# Shaping a minibinder against ribosomal protein L18

A loop tyrosine, with a lysine beside it, is the most distinctive residue of this site on 50S ribosomal protein L18 from Solanoideae. Nearby strands and short helical stretches complete a surface of mixed polar and nonpolar character. The binder is a helical protein of 87 residues.

Target sequence: MVIPPPVRPDRVTKFLKPYVLRMHFTNKYVNAQVVHTPTATVAASASTQEKGLRLAMVESKENTRDVAAAAKIGKLLGERLQAKGVPAISVFFKREQRYHGKVKAVIDSVREAGIELV

Starting binder sequence: SLPAKRNVQNFVEWVLDIFGDENEEIKNLAMEALAKAENDELSVEDFKKIADQIKAEIRKLRDDPEDAEMFADIIDTYVELYERLMQ

Structure prediction before any mutation:
Amino acid sequence: MVIPPPVRPDRVTKFLKPYVLRMHFTNKYVNAQVVHTPTATVAASASTQEKGLRLAMVESKENTRDVAAAAKIGKLLGERLQAKGVPAISVFFKREQRYHGKVKAVIDSVREAGIELV
Amino acid sequence: SLPAKRNVQNFVEWVLDIFGDENEEIKNLAMEALAKAENDELSVEDFKKIADQIKAEIRKLRDDPEDAEMFADIIDTYVELYERLMQ
């Protein structure tokens, strides 16, 4: 299933899609954060740099930059979104991000955790 | 406000989780922001100043500027949210 493109970044989309996923990727790190726009809060986040996850990945010799790390971040984020009662998210794509590779891995893993993509 | 204080608390928790054991200056700056927020003394301008100082220290710590800019972008999100919550 292909994530639909953002339907127009106009005024209507803002109120119909209140939870917005933002992602960052570097050569070393994966970060994902969901902002609830109407209340200006971070509803959930996950990062390969979080102390617990960082230490666990070092112990298991997992790297923090590949597609598998991105999938793990997406899974953790999805679990946190479920715990917060967030039923659905939309995705904010940065200029250089497209639905493939690490981006796809994060998004797909969030969906597989039971979060709807809108 | 309470949501604005929670935003700063979340920001500080995030900063300390990543950098608190690595850099004393970043820790002190984060704790300054928290103390001011708890006392209702953190203006948006104050928070922006502290955030800029934290970003500068992160840039010293990370050899790869792409890594430092990722953290800076995340910090900017917390500042943007604080700005909206204080308005």

All structures and binding outcomes here are computed estimates, and none has been measured. Each variant makes one or two changes to the running best, which is initially the starting design, with helices 1 and 4 facing the target.

## 1. T77E

Binder Thr77, in helix 4, only grazes the target's strand residues Arg22, Gln33 and Val35. The interaction made by the T77E variant is predicted to lose much of its strength against the running best. No reliable binding arrangement emerges, so contacts cannot explain why glutamate fares poorly despite the nearby arginine.

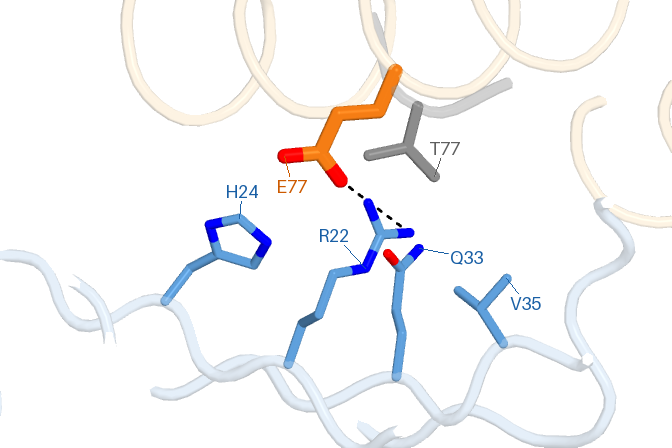
The T77E change beside Arg22, His24, Gln33 and Val35, with the old side chain gray, the new one orange and target residues blue. Throughout, dashed lines are the polar contacts of just the one model drawn; a bond that most other predictions lack is treated as absent in the text.

## 2. D64N and M70L

Binder Asp64, in a loop, brushes target Asn27, while Met70 in helix 4 rests against target His24, Thr26 and Tyr29. Once the D64N/M70L variant is considered, binding is expected to decrease sharply relative to the running best. The binder's placement becomes uncertain. Branched leucine may fit less well than flexible methionine, but the loss of charge at position 64 could also matter.

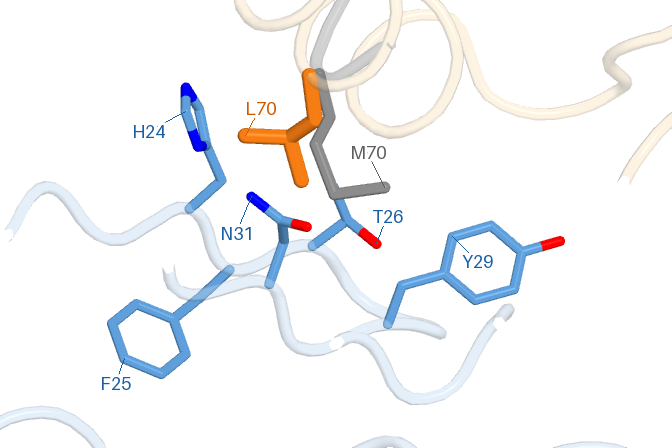
M70L, laid onto the earlier design's pose, near target His24, Thr26 and Tyr29.

## 3. T77Q

T77Q puts a neutral amide in place of binder Thr77, which lightly touches target Arg22, Gln33 and Val35. In this variant, predicted recognition of the target is far poorer than in the running best, with no dependable pose. Since glutamine and glutamate both fare badly in this design, negative charge alone is an unlikely explanation.

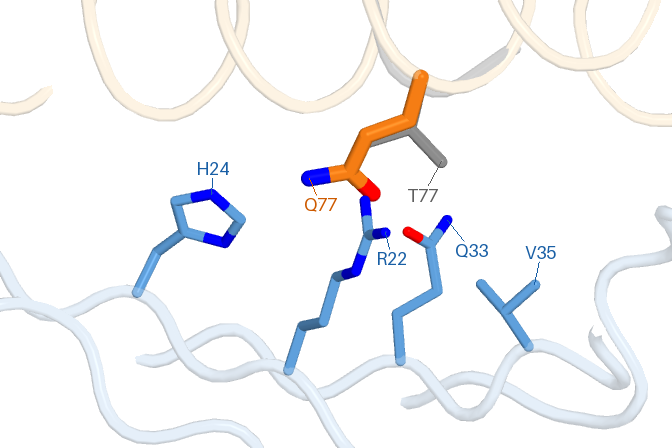
T77Q, laid onto the earlier design's pose, near target Arg22, His24, Gln33 and Val35.

## 4. F71M and L85H

In binder helix 4, Phe71 lies against target Tyr29 and Gln49, and Leu85 against target Ala40. If we introduce F71M and L85H, what we expect to see is looser binding. The model settles on no clear arrangement. Losing an aromatic ring beside the tyrosine or placing a polar ring beside the alanine could each be responsible.

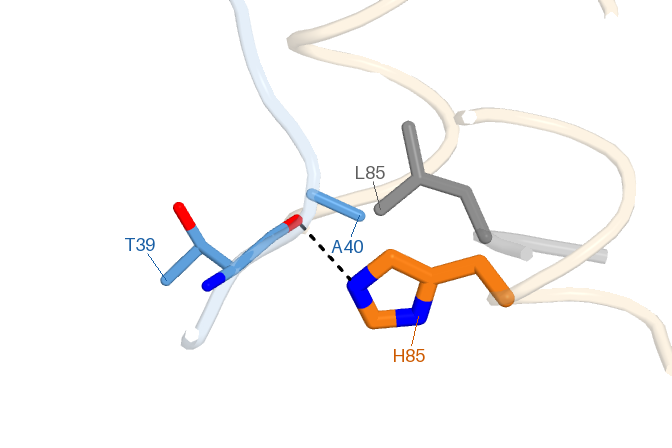
L85H beside target Thr39 and Ala40.

## 5. D17E

Binder Asp17, in helix 1, contacts target Glu50 and Lys51 and hydrogen bonds to the lysine's backbone. Predicted affinity following D17E, with the running best as reference, decreases greatly. The pose is unresolved, although an extra methylene might carry the carboxylate out of register with that backbone.

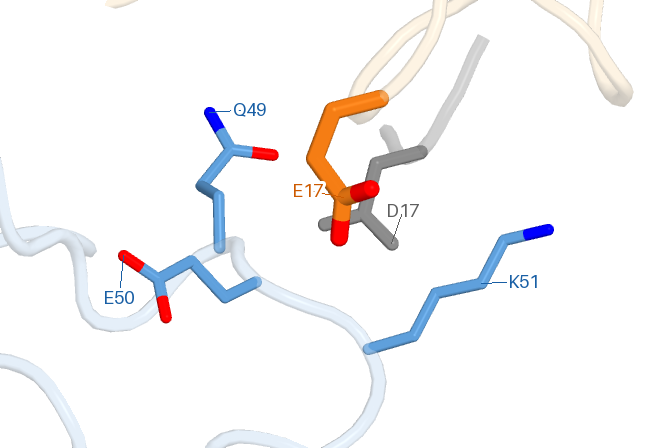
D17E beside target Gln49, Glu50 and Lys51.

## 6. D17Q

D17Q lengthens and neutralizes the same binder aspartate, which touches target Glu50 and bonds to the Lys51 backbone. The interaction made by this variant loses computed strength against the running best. Gln17 still meets target Glu50, but the contact and hydrogen bond with Lys51 disappear, which plausibly accounts for the decline. The starting design remains the running best.

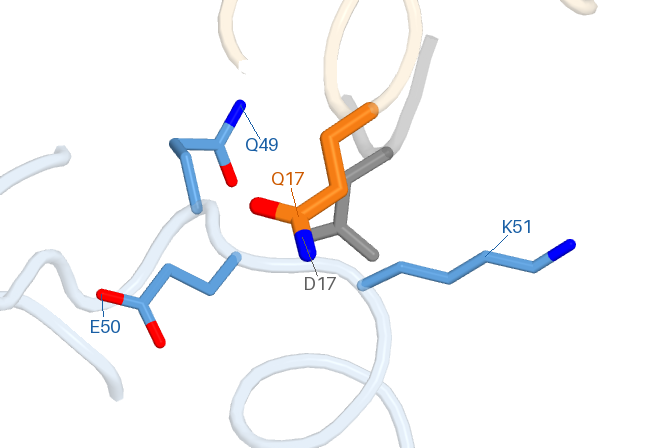
D17Q beside target Gln49, Glu50 and Lys51.

## 7. I18V and R84K

Binder Ile18, in helix 1, leans on target Gln49, and Arg84, in helix 4, on target Ala40. Once the I18V/R84K variant is considered, binding is expected to fall far below that of the running best. No trustworthy pose is available to show which of these conservative changes matters.

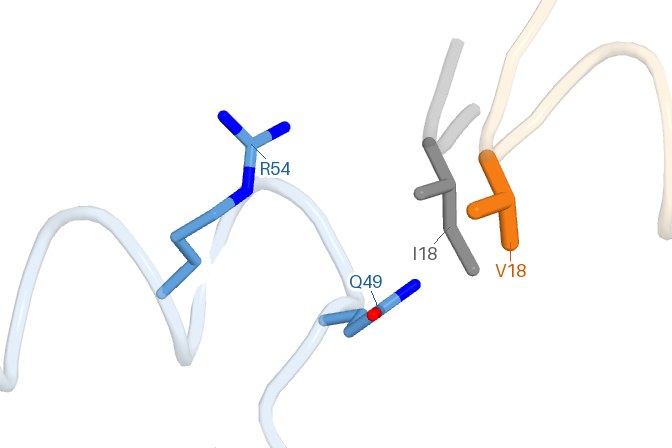
I18V near target Gln49 and Arg54.

## 8. R6Q and E66D

Binder Arg6, in helix 1, has no persistent target contact, whereas Glu66, in helix 4, sits against target Thr26. In the R6Q/E66D variant, modelled recognition of the target is improved over the running best. Gln6 also lacks a steady partner, and the shorter Asp66 only skims Thr26, so the contacts do not explain the gain. Removing a positive charge might help near a site with several basic residues, but neither change is tested alone. Both are carried forward.

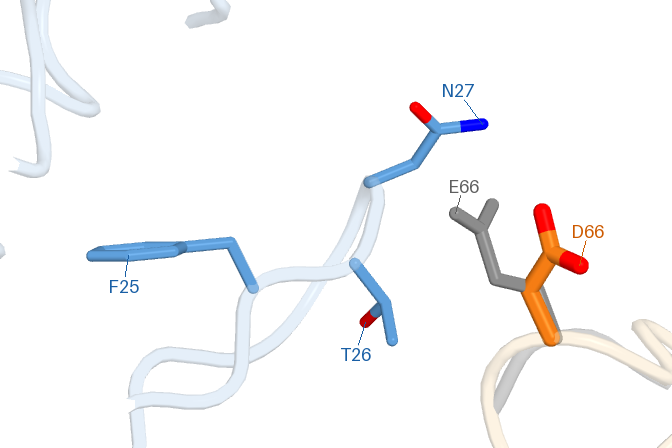
E66D beside target Phe25, Thr26 and Asn27.

## 9. P3Y

Binder Pro3, at the start of helix 1, makes no lasting contact with the target. If we introduce P3Y, the prediction is looser binding. The tyrosine reaches target Thr39 and Thr41, but binder Arg84 loses contact with target Ala40. In this setting, the added surface may not repay the disturbance next to it.

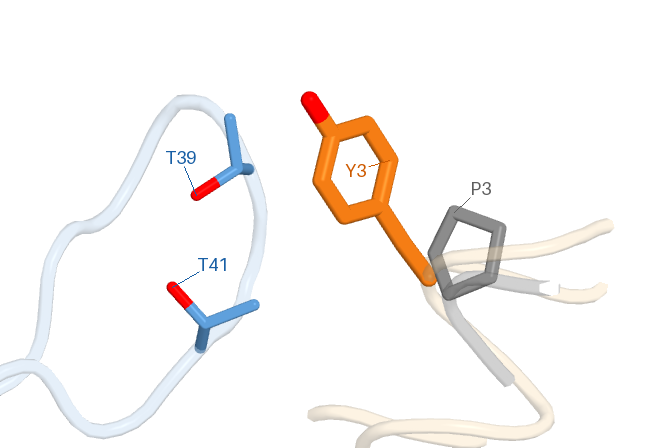
P3Y beside target Thr39 and Thr41.

## 10. L85A

Binder Leu85 covers target Ala40 from the end of helix 4. Computed affinity following L85A decreases relative to the running best. Ala85 scarcely reaches Ala40, and binder Arg84 loses that contact too. Binder Asn7 gains a hydrogen bond to the Ala40 backbone and touches target Thr41, but this apparently cannot replace the lost nonpolar cover.

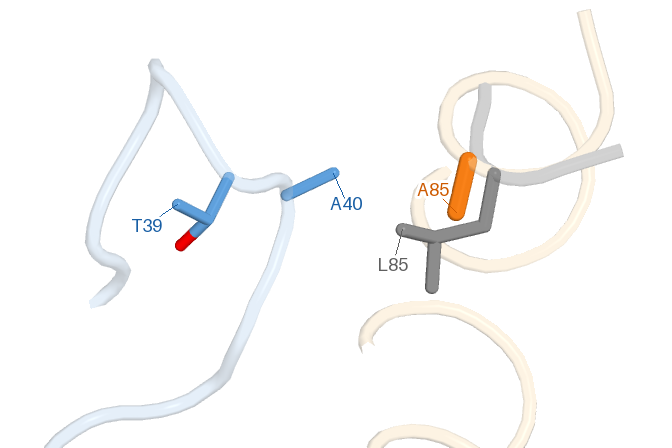
L85A beside target Thr39 and Ala40.

## 11. D17R and F71L

In the running best, binder Asp17 only brushes target Glu50, Lys51 and Arg54, while Phe71 contacts target Tyr29 and Gln49. The interaction made by the D17R/F71L variant is predicted to keep roughly the strength of the running best.

Arg17 meets target Glu50 and forms a backbone-to-backbone hydrogen bond with Lys51, but also presses close to the like charge of target Arg80. Binder Ile18 and Glu22 gain contacts around target Glu50 and Lys51. Meanwhile, Leu71 retains Gln49 but loses Tyr29, and a salt bridge from binder Asp73 to target Lys94 disappears. Gains and losses may cancel, and neither change is kept.

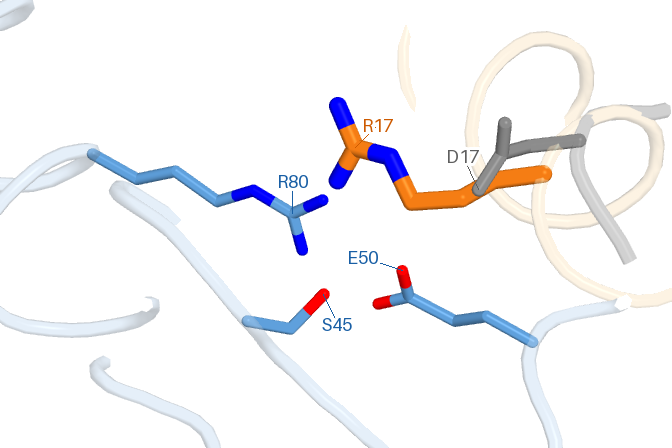
D17R near target Ser45, Glu50 and Arg80, with the old binder laid onto the new pose.

## 12. I18N

Binder Ile18 presents a hydrocarbon side chain to the polar target residue Gln49. Once the I18N variant is considered, binding is expected to increase relative to the running best.

Asn18 hydrogen bonds to target Ser47, makes a backbone hydrogen bond with Gln49, and lies against Gln49 and Glu50. Around it, binder Asp17 bonds backbone to backbone with target Lys51, Asp21 forms a salt bridge with target Arg54, and Glu22 hydrogen bonds to Gln49. A small amide, able to donate and accept hydrogen bonds, seems to suit this polar patch well enough to outweigh losing the bridge from binder Asp73 to target Lys94. I18N is carried forward.

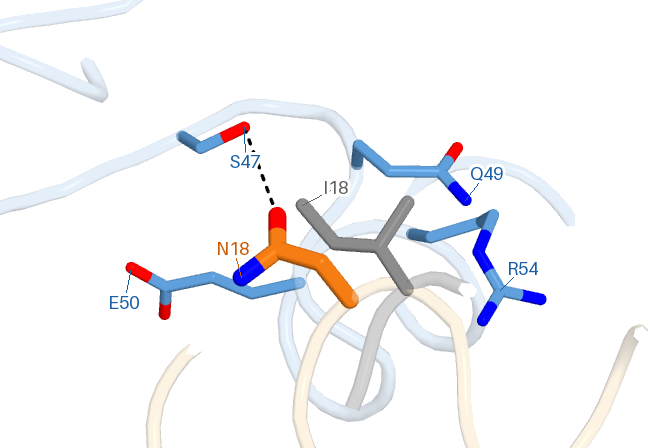
I18N among target Ser47, Gln49, Glu50 and Arg54.

## 13. N18A

Binder Asn18 bonds to target Ser47 and Gln49 and touches Glu50. In the N18A variant, predicted recognition is much poorer than in the running best.

Ala18 keeps the backbone bond and contact with Gln49, but loses Ser47 and Glu50. Binder Asp21 switches from target Arg54 to Lys51, Glu22 releases target Gln49, and Arg62 no longer rests on target Tyr29. The return of the bridge between binder Asp73 and target Lys94 does not compensate. This suggests that asparagine contributes through its amide, beyond simply being smaller than isoleucine.

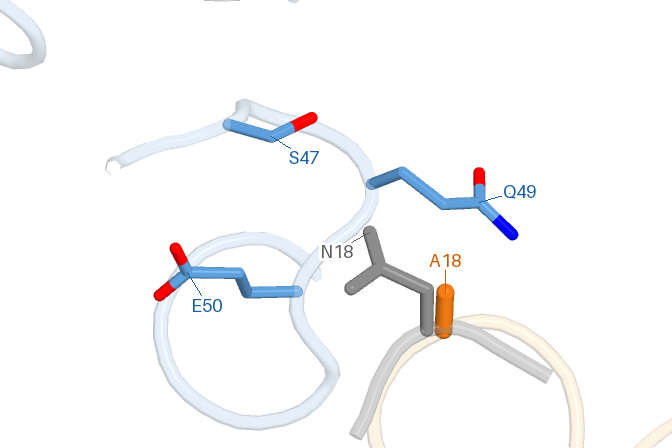
N18A beside target Ser47, Gln49 and Glu50.

## 14. D67S and L81M

In binder helix 4, Asp67 hydrogen bonds to target Thr26 and touches Tyr29, while Leu81 sits on target Ala40 and Thr41. If we introduce D67S and L81M, we expect much looser binding. No convincing pose remains. Serine may be too short to reach Thr26, or methionine may fit the strand poorly, and the pair does not separate these possibilities.

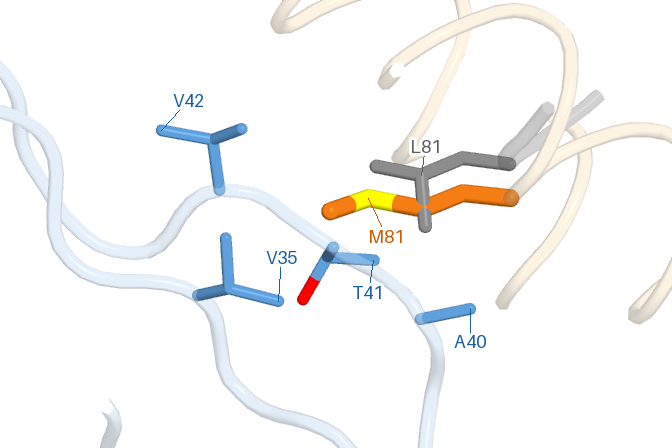
L81M near target Val35, Ala40, Thr41 and Val42.

## 15. R62E and L85A

Binder Arg62, in a loop, lies against and hydrogen bonds to target Tyr29, and Leu85 contacts target Ala40. Predicted affinity following R62E and L85A drops steeply from that of the running best.

Glu62 preserves the Tyr29 interactions and adds a salt bridge to target Lys28. Binder Asn7 and Asn10 gain bonds to the target backbone, and Glu22 pairs with target Arg54. However, Ala85 loses steady contact, binder Met70 leaves target Asn31, and Thr77 leaves target Gln33. A less snug helix 4 may outweigh the polar gains. This agrees with the earlier L85A result, although R62E's share is unknown.

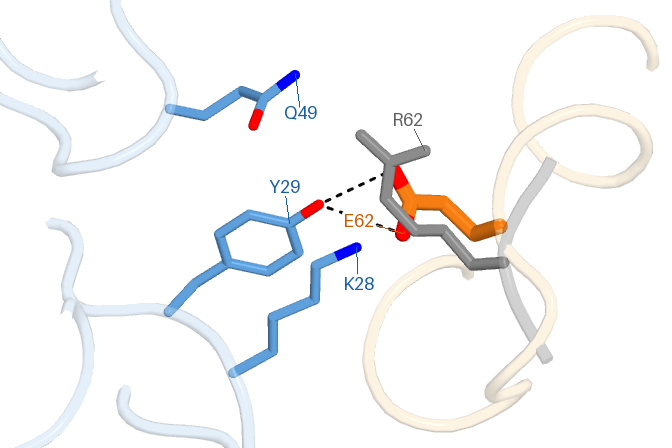
R62E beside target Lys28, Tyr29 and Gln49.

## 16. P3Y and N7S

In binder helix 1, Pro3 has no regular partner and Asn7 just reaches target Ala40. The interaction made by the P3Y/N7S variant is predicted to gain strength over the running best.

Tyr3 lies across target Thr39 and Thr41, and Ser7 hydrogen bonds to the Ala40 backbone. Binder Asn10 now contacts target Val42 and bonds to its backbone, while Trp14 bonds to target Asn31. Contacts from binder Asn18, Met70 and Thr77 to target Glu50, Asn31 and Gln33, respectively, are lost.

The small serine may let helix 1 settle along the strand with room for tyrosine. Yet P3Y alone was unfavorable before I18N, and N7S is never isolated, so the credit belongs to the pair in this setting. Both changes are kept.

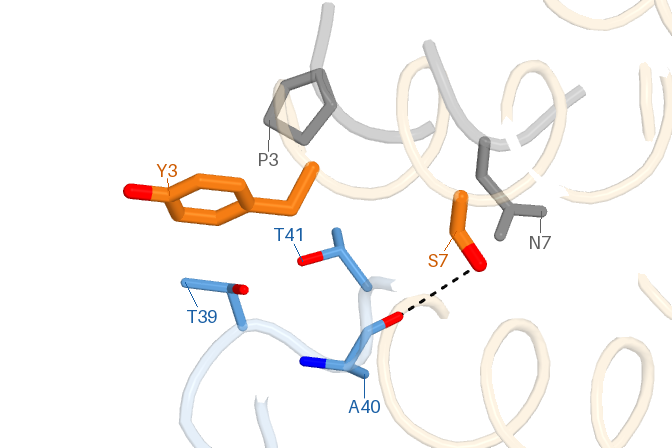
P3Y and N7S beside target Thr39, Ala40 and Thr41.

## 17. T77E

Binder Thr77 now makes only a glancing contact with target Gln33. Once the T77E variant is considered, binding is expected to increase relative to the running best. Glu77 forms a salt bridge with target Arg22 and a hydrogen bond with His24, partners well suited to its long, acidic side chain. The same change was strongly unfavorable in the starting design, so the intervening changes probably establish a pose in which it can reach them. T77E is retained.

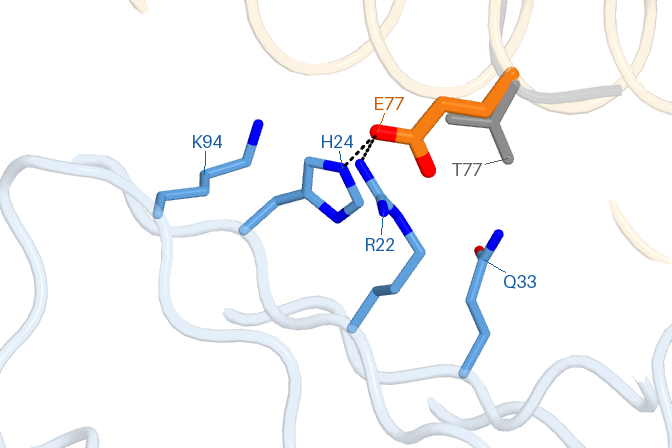
T77E among target Arg22, His24, Gln33 and Lys94.

## What the target favors

The best design overall combines P3Y, R6Q, N7S, I18N, E66D and T77E. It is predicted to bind far more strongly than the starting design, with a confidently modelled interface.

Final binder sequence: SLYAKQSVQNFVEWVLDNFGDENEEIKNLAMEALAKAENDELSVEDFKKIADQIKAEIRKLRDDPDDAEMFADIIDEYVELYERLMQ

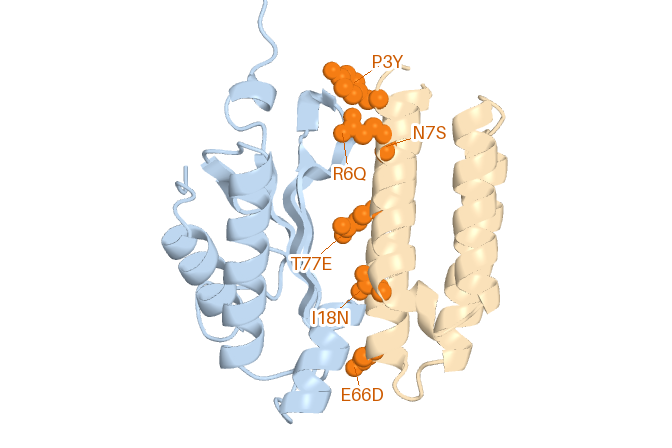
The whole final complex, with the target pale blue, the binder pale orange and side chains that differ from the start as orange spheres.

Along binder helix 1, the predictions favor hydrogen bonding. The clearest case is a small amide at position 18, facing target Ser47 and Gln49, supported by acidic Asp21 and Glu22 toward target Arg54 and Gln49. Binder Tyr3 and Ser7 are favored together against target residues 39 to 41, with Asn10 and Trp14 bonding to target Val42 and Asn31.

Along helix 4, the predictions favor substantial nonpolar side chains. Binder Met70 and Phe71 meet target Tyr29, Ile74 meets His24 and Asn31, and Tyr78, Leu81 and Leu85 cover target Val42, Val35 and Ala40. Binder Arg62 and Asp67 add hydrogen bonds around the target's tyrosine loop. Of these, only position 85 is tested alone. Glutamate at binder position 77 suits target Arg22 and His24, but is favored only with the other changes in place.

The predictions argue against alanine at binder positions 18 and 85, and against glutamate or glutamine at position 17, at least in the starting design. They also caution against judging a change by a new salt bridge or contact alone, since its value depends on how the rest of the binder sits.